# Reshaping a minibinder against a UPF0102 protein

The surface our binder covers has two neighbouring parts: one face of a helix with the loop that follows it, and the exposed edge of a β-strand. It belongs to the UPF0102 protein UV78_C0005G0004, from the Parcubacteria group.

Here is the target: MDNQKIAQLGENLACRYLSGHHYRVIKRNLRFREGEIDIMASKKGLLIFVEVKTRTSWQFGYPETAMTDQKKQRLNQAVNRCLYQMDYQGDFRVDLIAIDLRGRQARLRHYQSIEL

And here is our starting binder, 75 residues long: VNEYEAFVVDGPKTSLLAFIRRFYDDNGGKVAEITLVDSDGSVLRRYRFSVDSFDEETLERMRELAIELAEEVLQ

A model of the two together, with the target as the first chain:
Amino acid sequence: MDNQKIAQLGENLACRYLSGHHYRVIKRNLRFREGEIDIMASKKGLLIFVEVKTRTSWQFGYPETAMTDQKKQRLNQAVNRCLYQMDYQGDFRVDLIAIDLRGRQARLRHYQSIEL
Amino acid sequence: VNEYEAFVVDGPKTSLLAFIRRFYDDNGGKVAEITLVDSDGSVLRRYRFSVDSFDEETLERMRELAIELAEEVLQ
């Protein structure tokens, strides 16, 4: 299974998770010159940008290599561009969903309010 | 961090995802929650069970229960 298909499976699982746990998925795969946003969602009036990281290995603990400083910077730039285009003035949050796939099973960890 | 185990349950015509998480309620009681979700992300069923432990034996029983509950929905 190539890396693009693995990432797509992970994003699909993340969207089904979010929808099943009180989030509204607004849009997926937002692309800007500055970077990309995997998922934009909302919950109780809060706008939430979600980065999805998918791997095919099981690891315990926090995935320290989930985002490099460069990836964090690009995500931050993409979020700011998105907020500007929407003329959005409200509260927002950035989350990470880390998914470990093994066959037809997965472990999903949802880290709310990560720092960029 | 909220942690979930997820797996697919196949039926004769379609499949669904089962999500299992474990948490403590407001009184410190141990809870296992099973959420069954269709292909569109809609919740078909959600169950919460008081459990005595979060050990692997208990998690395995919850997987077995989730499969049984999912198969009932898929039939």
């Amino acid at each position: 299974m190539d890396n693009q298909k693995i990432a797509q499976l992970g994003e699909n699982l993340a969207c089904r998770y979010l929808s099943g746990h009180h989030y509204r998925v607004i849009k997926r795969n937002l692309r800007f010159r500055e970077g990309e946003i995997d998922i934009m969602a909302s919950k109780k009036g809060l706008l939430i940008f979600v980065e999805v990281k998918t791997r095919t290995s099981w690891q315990f603990g926090y995935p320290e290599t989930a985002m490099t400083d460069q990836k964090k910077q690009r995500l931050n730039q993409a979020v700011n561009r998105c907020l500007y285009q929407m003329d959005y003035q409200g509260d927002f949050r950035v989350d990470l969903i880390a998914i470990d796939l093994r066959g037809r099973q997965a472990r999903l960890r949802h880290y709310q309010s990560i720092e960029l | 961090v909220n942690e979930y185990e997820a797996f697919v349950v196949d039926g004769p015509k379609t499949s669904l995802l089962a999500f299992i998480r474990r948490f403590y309620d407001d009184n410190g009681g141990k809870v296992a929650e099973i959420t069954l979700v269709d292909s569109d992300g809609s919740v078909l069923r959600r169950y919460r069970f008081s459990v005595d432990s979060f050990d692997e034996e208990t998690l395995e029983r919850m997987r077995e229960l989730a499969i049984e509950l999912a198969e009932e929905v898929l039939q």

Nothing here comes from measurement; every structure and every outcome is predicted.

The binder's first strand pairs, backbone to backbone, with target residues R104, A106, L108 and H110. Side chains from the binder's sheet meet L13, R16 and Y17 on the target helix, and G20 and H21 around its end. We compare each candidate with the parent sequence, meaning the best design so far.

## The paired strands and the helix beside them

We begin with N2→E, F7→L, V8→I and S39→P. Their predicted effect on binding is to improve it. The three replacements in the first strand preserve the old contacts: E2 makes a backbone hydrogen bond with target H110, L7 lies against target Q105, and I8 both pairs with and leans on target R104. P39, in a loop, only grazes target R16, as serine does. Binder F19 gains contact with that arginine, which may help, though no single replacement can take the credit. This becomes the parent sequence.

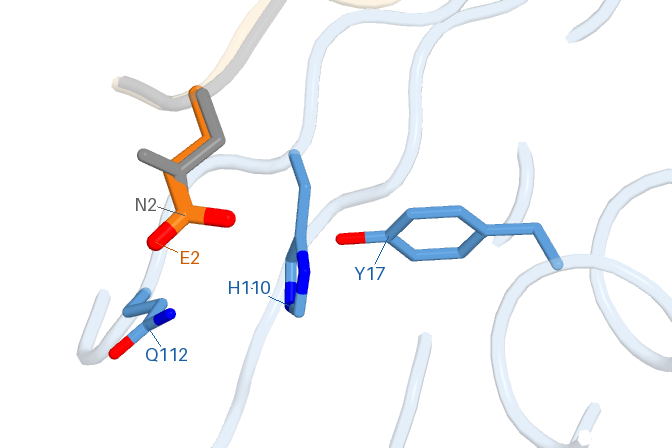
N2→E near target Y17, H110 and Q112, with the old side chain in gray, the new one in orange and target residues in blue. Each close-up shows one of several predicted models, with close polar atoms joined by dashes; the text follows the consensus of the predictions, so the two can differ.

Next come Y4→S, L7→E and F19→Q. Under these, predicted affinity moves sharply downward, and the binder cannot be reliably placed on the target. In the parent sequence, Y4 covers target Y17, H21 and L108, while F19, on the second strand, covers target L13, R16, Y17 and H21. Trading both rings and a leucine for polar side chains plausibly removes too much nonpolar surface. We discard the set.

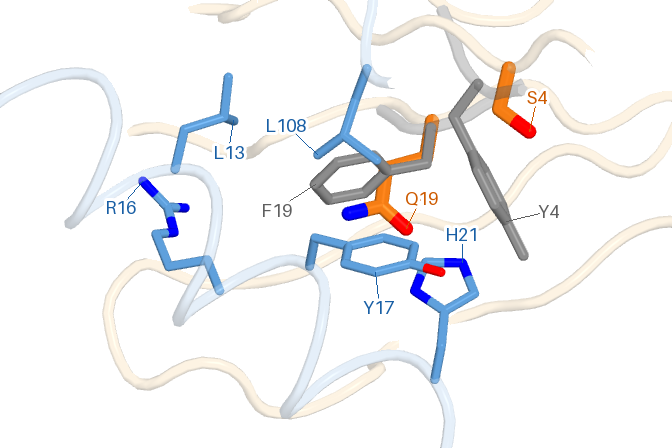
Y4→S and F19→Q, laid onto the parent's pose, with target L13, R16, Y17, H21 and L108.

I8→Q leaves the binder's modelled hold on the target about as it was. Glutamine gives up isoleucine's side-chain contact with target R104 but retains the backbone hydrogen bond, suggesting that the side-chain contact is dispensable. We keep I8.

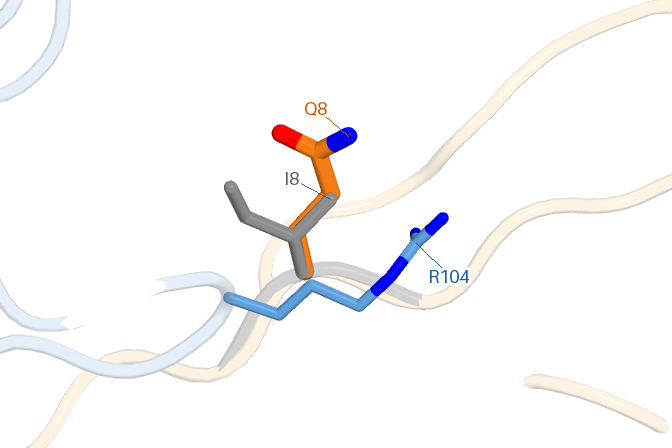
I8→Q beside target R104.

With Y4→F and L69→A, the prediction flags an affinity gain. Phenylalanine meets the same target residues as tyrosine, Y17, H21 and L108, while position 69, in the binder's helix, has no lasting target contact either way. Removing a hydroxyl might make the ring cheaper to bury, but the unchanged contacts cannot tell us which replacement matters. Both enter the parent sequence.

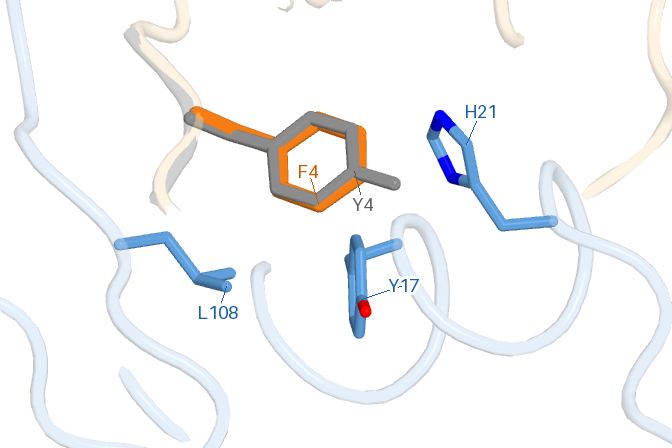
Y4→F among target Y17, H21 and L108.

## The sheet around target R16, and positions farther out

In terms of binding, K30→L is expected to put the binder on par with the parent sequence. Neither lysine nor leucine engages the target from this spot on the third strand, which probably explains the indifference. K30 stays.

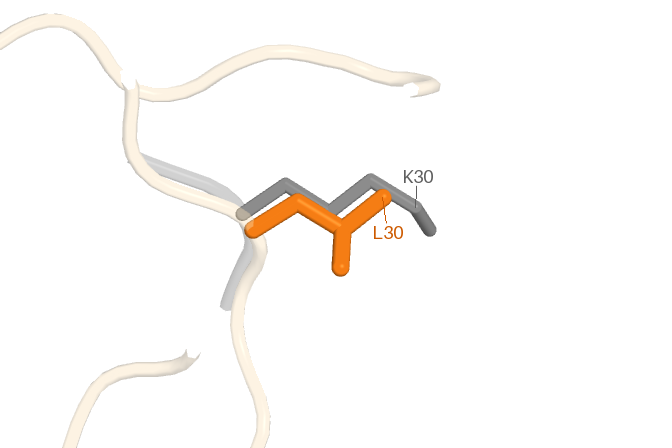
K30→L, with no target residue near enough to draw.

If we introduce S15→N, the target is predicted to find the binder a tighter partner. Serine, on the second strand, only brushes target R16, whereas asparagine forms a hydrogen bond with it. The longer side chain offers an amide oxygen, a natural acceptor for arginine. Because this replacement comes alone, we can credit it, and the new bond is the likely reason. We carry N15 forward.

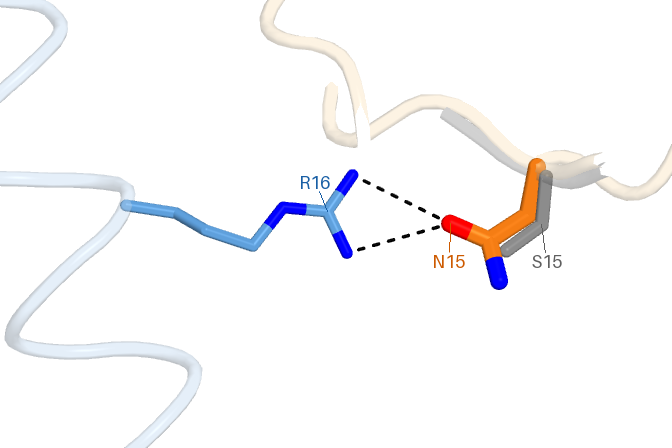
S15→N beside target R16.

Now take I8→K, V37→I, R46→A and R63→M. Their computed effect is to reduce binding greatly, and no dependable arrangement of the complex emerges. In the parent sequence, V37 holds target R16 through both backbone and side chain, R46 bonds to the backbone of target G20, and R63 just reaches target Q105. Alanine cannot make R46's bond, and K8 would bring a positive charge beside target R104. Either could contribute. The parent sequence stands.

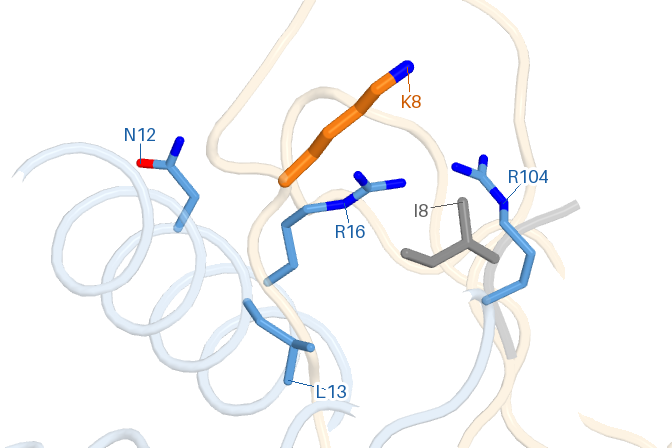
I8→K, laid onto the parent's pose, with target N12, L13, R16 and R104.

Under F4→Y, F19→I, V37→R and R63→K, modelled affinity falls a long way. Where F19 spreads across the target helix, I19 merely skims target Y17. Binder R37 leaves target R16 for Y17, G20 and H21, and binder R46 loses its bond to target G20. There are new polar contacts, including binder Y4 with target H21, binder K63 with target Q105, and a salt bridge from binder E5 to target R107. Apparently they cannot repay what is lost along the helix, and we keep none of these replacements.

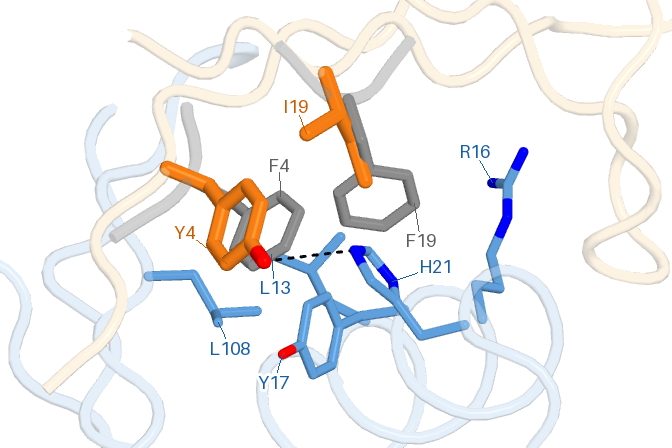
F4→Y and F19→I with target L13, R16, Y17, H21 and L108.

L44→A leaves the predicted grip essentially unchanged. This fourth-strand position makes no sustained contact with the target before or after, so shortening it seems to cost the interface nothing. We retain L44.

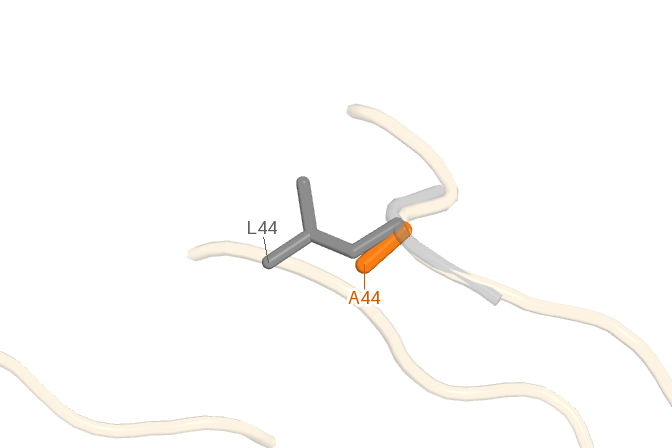
L44→A, with no target residue within drawing range.

For E60→S, the prediction signals little or no change in affinity. The binder's helix loses a negative charge, but neither glutamate nor serine has a regular partner on the target. The parent sequence keeps E60.

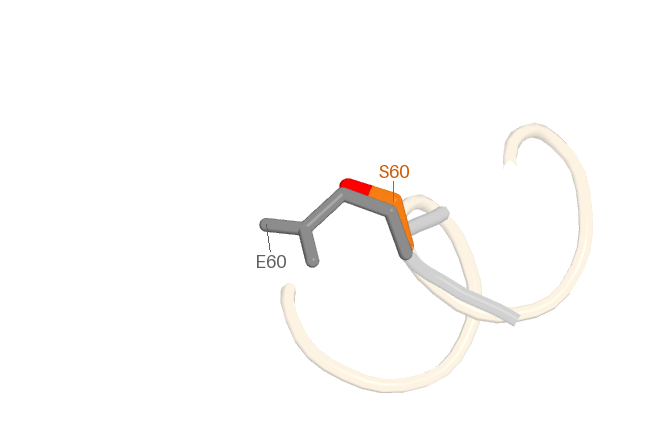
E60→S, with no target residue close enough to show.

## The start of the first strand

Our next candidate combines V1→M, E2→P, F4→H and N15→D. For binding, it is predicted to be far inferior to the parent sequence. Proline has no backbone NH to donate, and the hydrogen bond with target H110 disappears. Next door, M1 loses valine's contacts with target R109 and Y111, perhaps because the strand end frays. Binder H4 preserves phenylalanine's contacts, and D15 forms a salt bridge with target R16. Proline is thus the natural suspect, although it is not tested alone. We set this candidate aside.

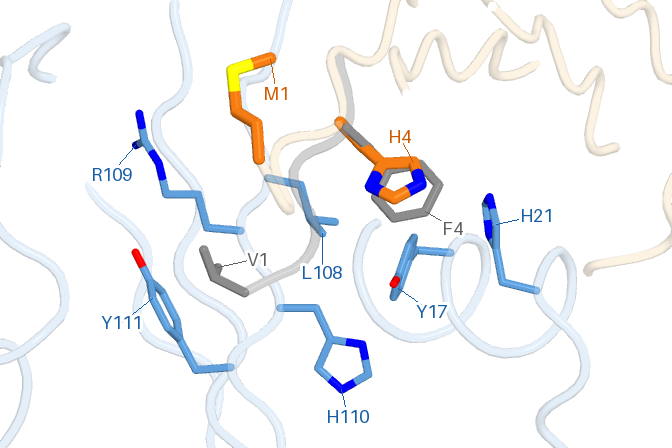
F4→H and V1→M with target Y17, H21, L108, R109, H110 and Y111.

Build in F4→E and R46→S, and the target is expected to find a much looser partner. E4 hydrogen-bonds to target H21 and still pairs with the backbone of target L108, but loses the side-chain contact with that leucine. S46 no longer reaches target G20, and binder F19 trades target L13 and H21 for L108. A charge in a largely nonpolar patch and the missing arginine bond could both be costly. Neither replacement is kept.

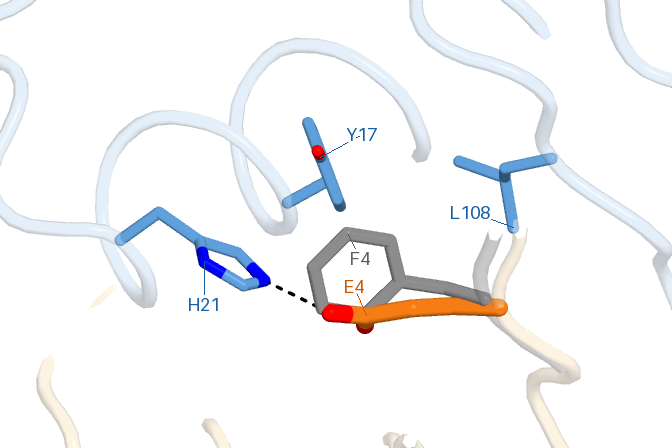
F4→E among target Y17, H21 and L108.

What F4→T does to predicted binding is essentially nothing. Threonine retains contact with target Y17 and the backbone bond to target L108, while giving up side-chain contact with target H21 and L108. Binder E3 also slips off target R107. So a ring at position 4 appears optional, perhaps because β-branched threonine suits a strand, and ring loss there is unlikely by itself to explain the earlier setbacks. We stay with F4.

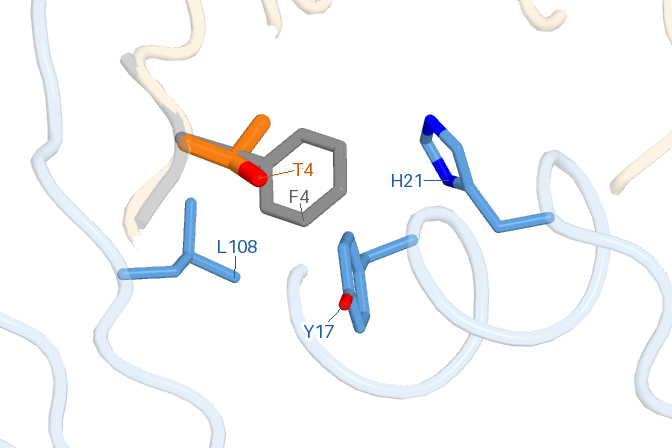
F4→T among target Y17, H21 and L108.

## Both ends of the strand pairing, and the helix face

Under V1→Y, E5→L, D10→A and R46→Q, computed affinity moves downward. Y1 still rests on target R109 and Y111, and position 5 remains marginal to target Q105 and A106. The clearer changes are polar: A10 loses the salt bridge to target R104, and Q46 loses the bond to target G20. These losses are the likely cause, in proportions we cannot tell. The parent sequence is unchanged.

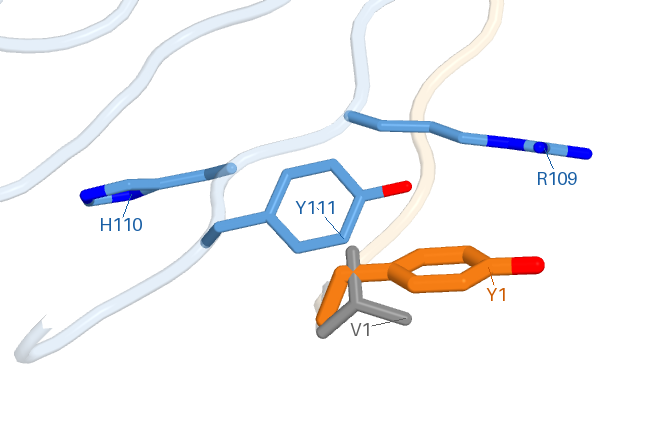
V1→Y beside target R109, H110 and Y111.

V1→M, L17→V and M62→V leave the modelled hold tighter. M1 lies against target R109 and Y111, just as valine does. V17, on the second strand, preserves leucine's contacts with target L13 and R16, and position 62 in the binder's helix stays out of the interface. The contacts do not explain this gain. All three replacements join the parent sequence.

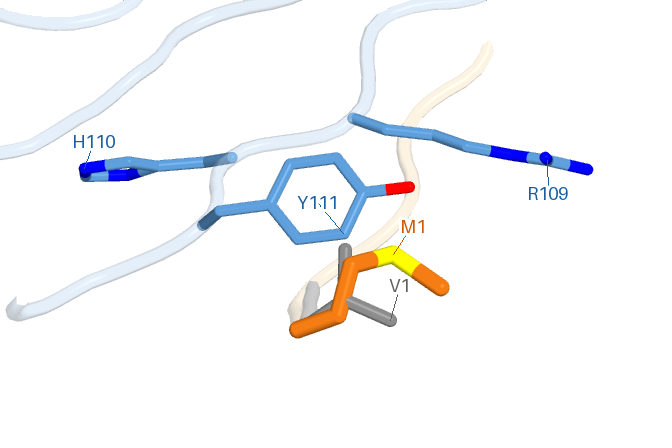
V1→M beside target R109, H110 and Y111.

With E2→F, E33→L and V43→M, the prediction flags an affinity loss. F2 maintains the bond with target H110 and adds contact with target Q112. Meanwhile, L33 loses a faint touch on target H21, and M43 sits less closely against target G20 than valine does. Binder V37 and G41 gain contacts with that glycine, and binder N15 adds a backbone bond to target R16. The cause of the loss is unclear, but added contacts evidently need not improve a design. We drop the set.

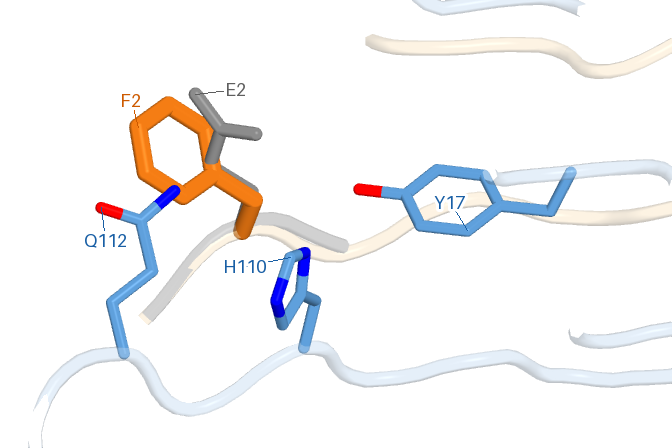
E2→F near target Y17, H110 and Q112.

Consider M1→I, F19→L and P39→Y. In predicted binding, this candidate falls far below the parent sequence. I1 keeps methionine's partners, but L19 reaches only target Y17 and H21, letting go of L13 and R16. Y39 scarcely meets target R16, where the parent's proline now rests. Binder A6 and T35 lose target L13 and H21 respectively, although binder I8 picks up L13 and N15 adds a backbone bond to target R16. Leucine may be a poor substitute for a broad, flat ring here, even though both are hydrophobic. We keep the parent sequence.

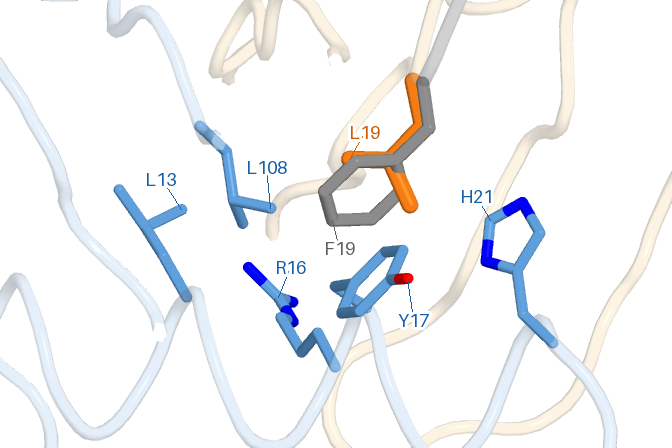
F19→L with target L13, R16, Y17, H21 and L108.

If we introduce E2→P, A6→G and L16→K, the target is predicted to find a far looser partner, with no trustworthy bound structure. In the parent sequence, E2 and A6 pair with target H110 and A106, and A6 also touches target L13. Proline and flexible glycine could each undermine that pairing, while binder K16 would place a positive charge near target R16. None of these is carried forward.

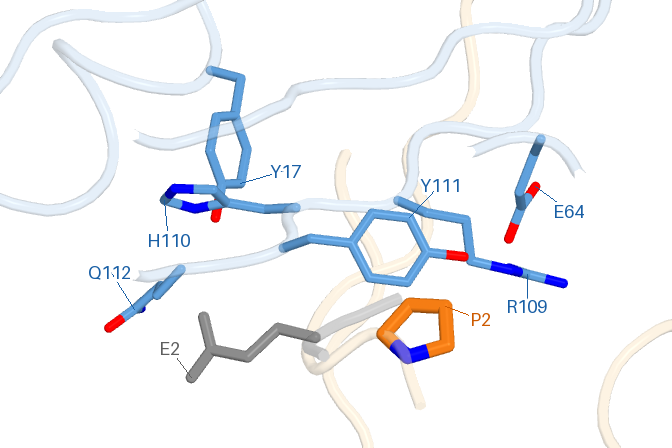
E2→P with target Y17, E64, R109, H110, Y111 and Q112.

## The whole interface

The best design overall carries V1→M, N2→E, Y4→F, F7→L, V8→I, S15→N, L17→V, S39→P, M62→V and L69→A. It is predicted to bind far better than the starting design, and its interface is modelled with confidence.

Its sequence is: MEEFEALIVDGPKTNLVAFIRRFYDDNGGKVAEITLVDPDGSVLRRYRFSVDSFDEETLERVRELAIEAAEEVLQ

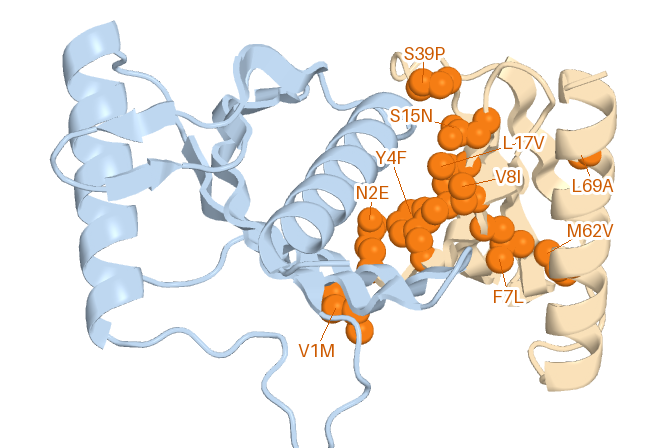
The final complex, with the target in pale blue, the binder in pale orange and side chains that differ from the start as orange spheres.

So what does this target want? Along its exposed strand, the predictions favor unbroken backbone pairing through binder positions 2, 4, 6 and 8. Side chains there have some latitude: phenylalanine or threonine serves at 4, and isoleucine or glutamine at 8. They favor flanking that pairing with a nonpolar residue at 1, against target R109 and Y111, and aspartate at 10, opposite target R104.

Across the target helix, they favor phenylalanine at binder position 19, an aliphatic side chain at 17, asparagine at 15 to hydrogen-bond with target R16, valine at 37 against that same arginine, and arginine at 46 to reach the backbone of target G20. Of these, only N15 is supported by a replacement made alone.

The predictions argue against proline or glycine in the paired strand, a negative charge at 4, and giving up F19 or R46. Those warnings all come from combined replacements, but every candidate with proline at 2, or without F19 or R46, is predicted to bind less well than its parent sequence.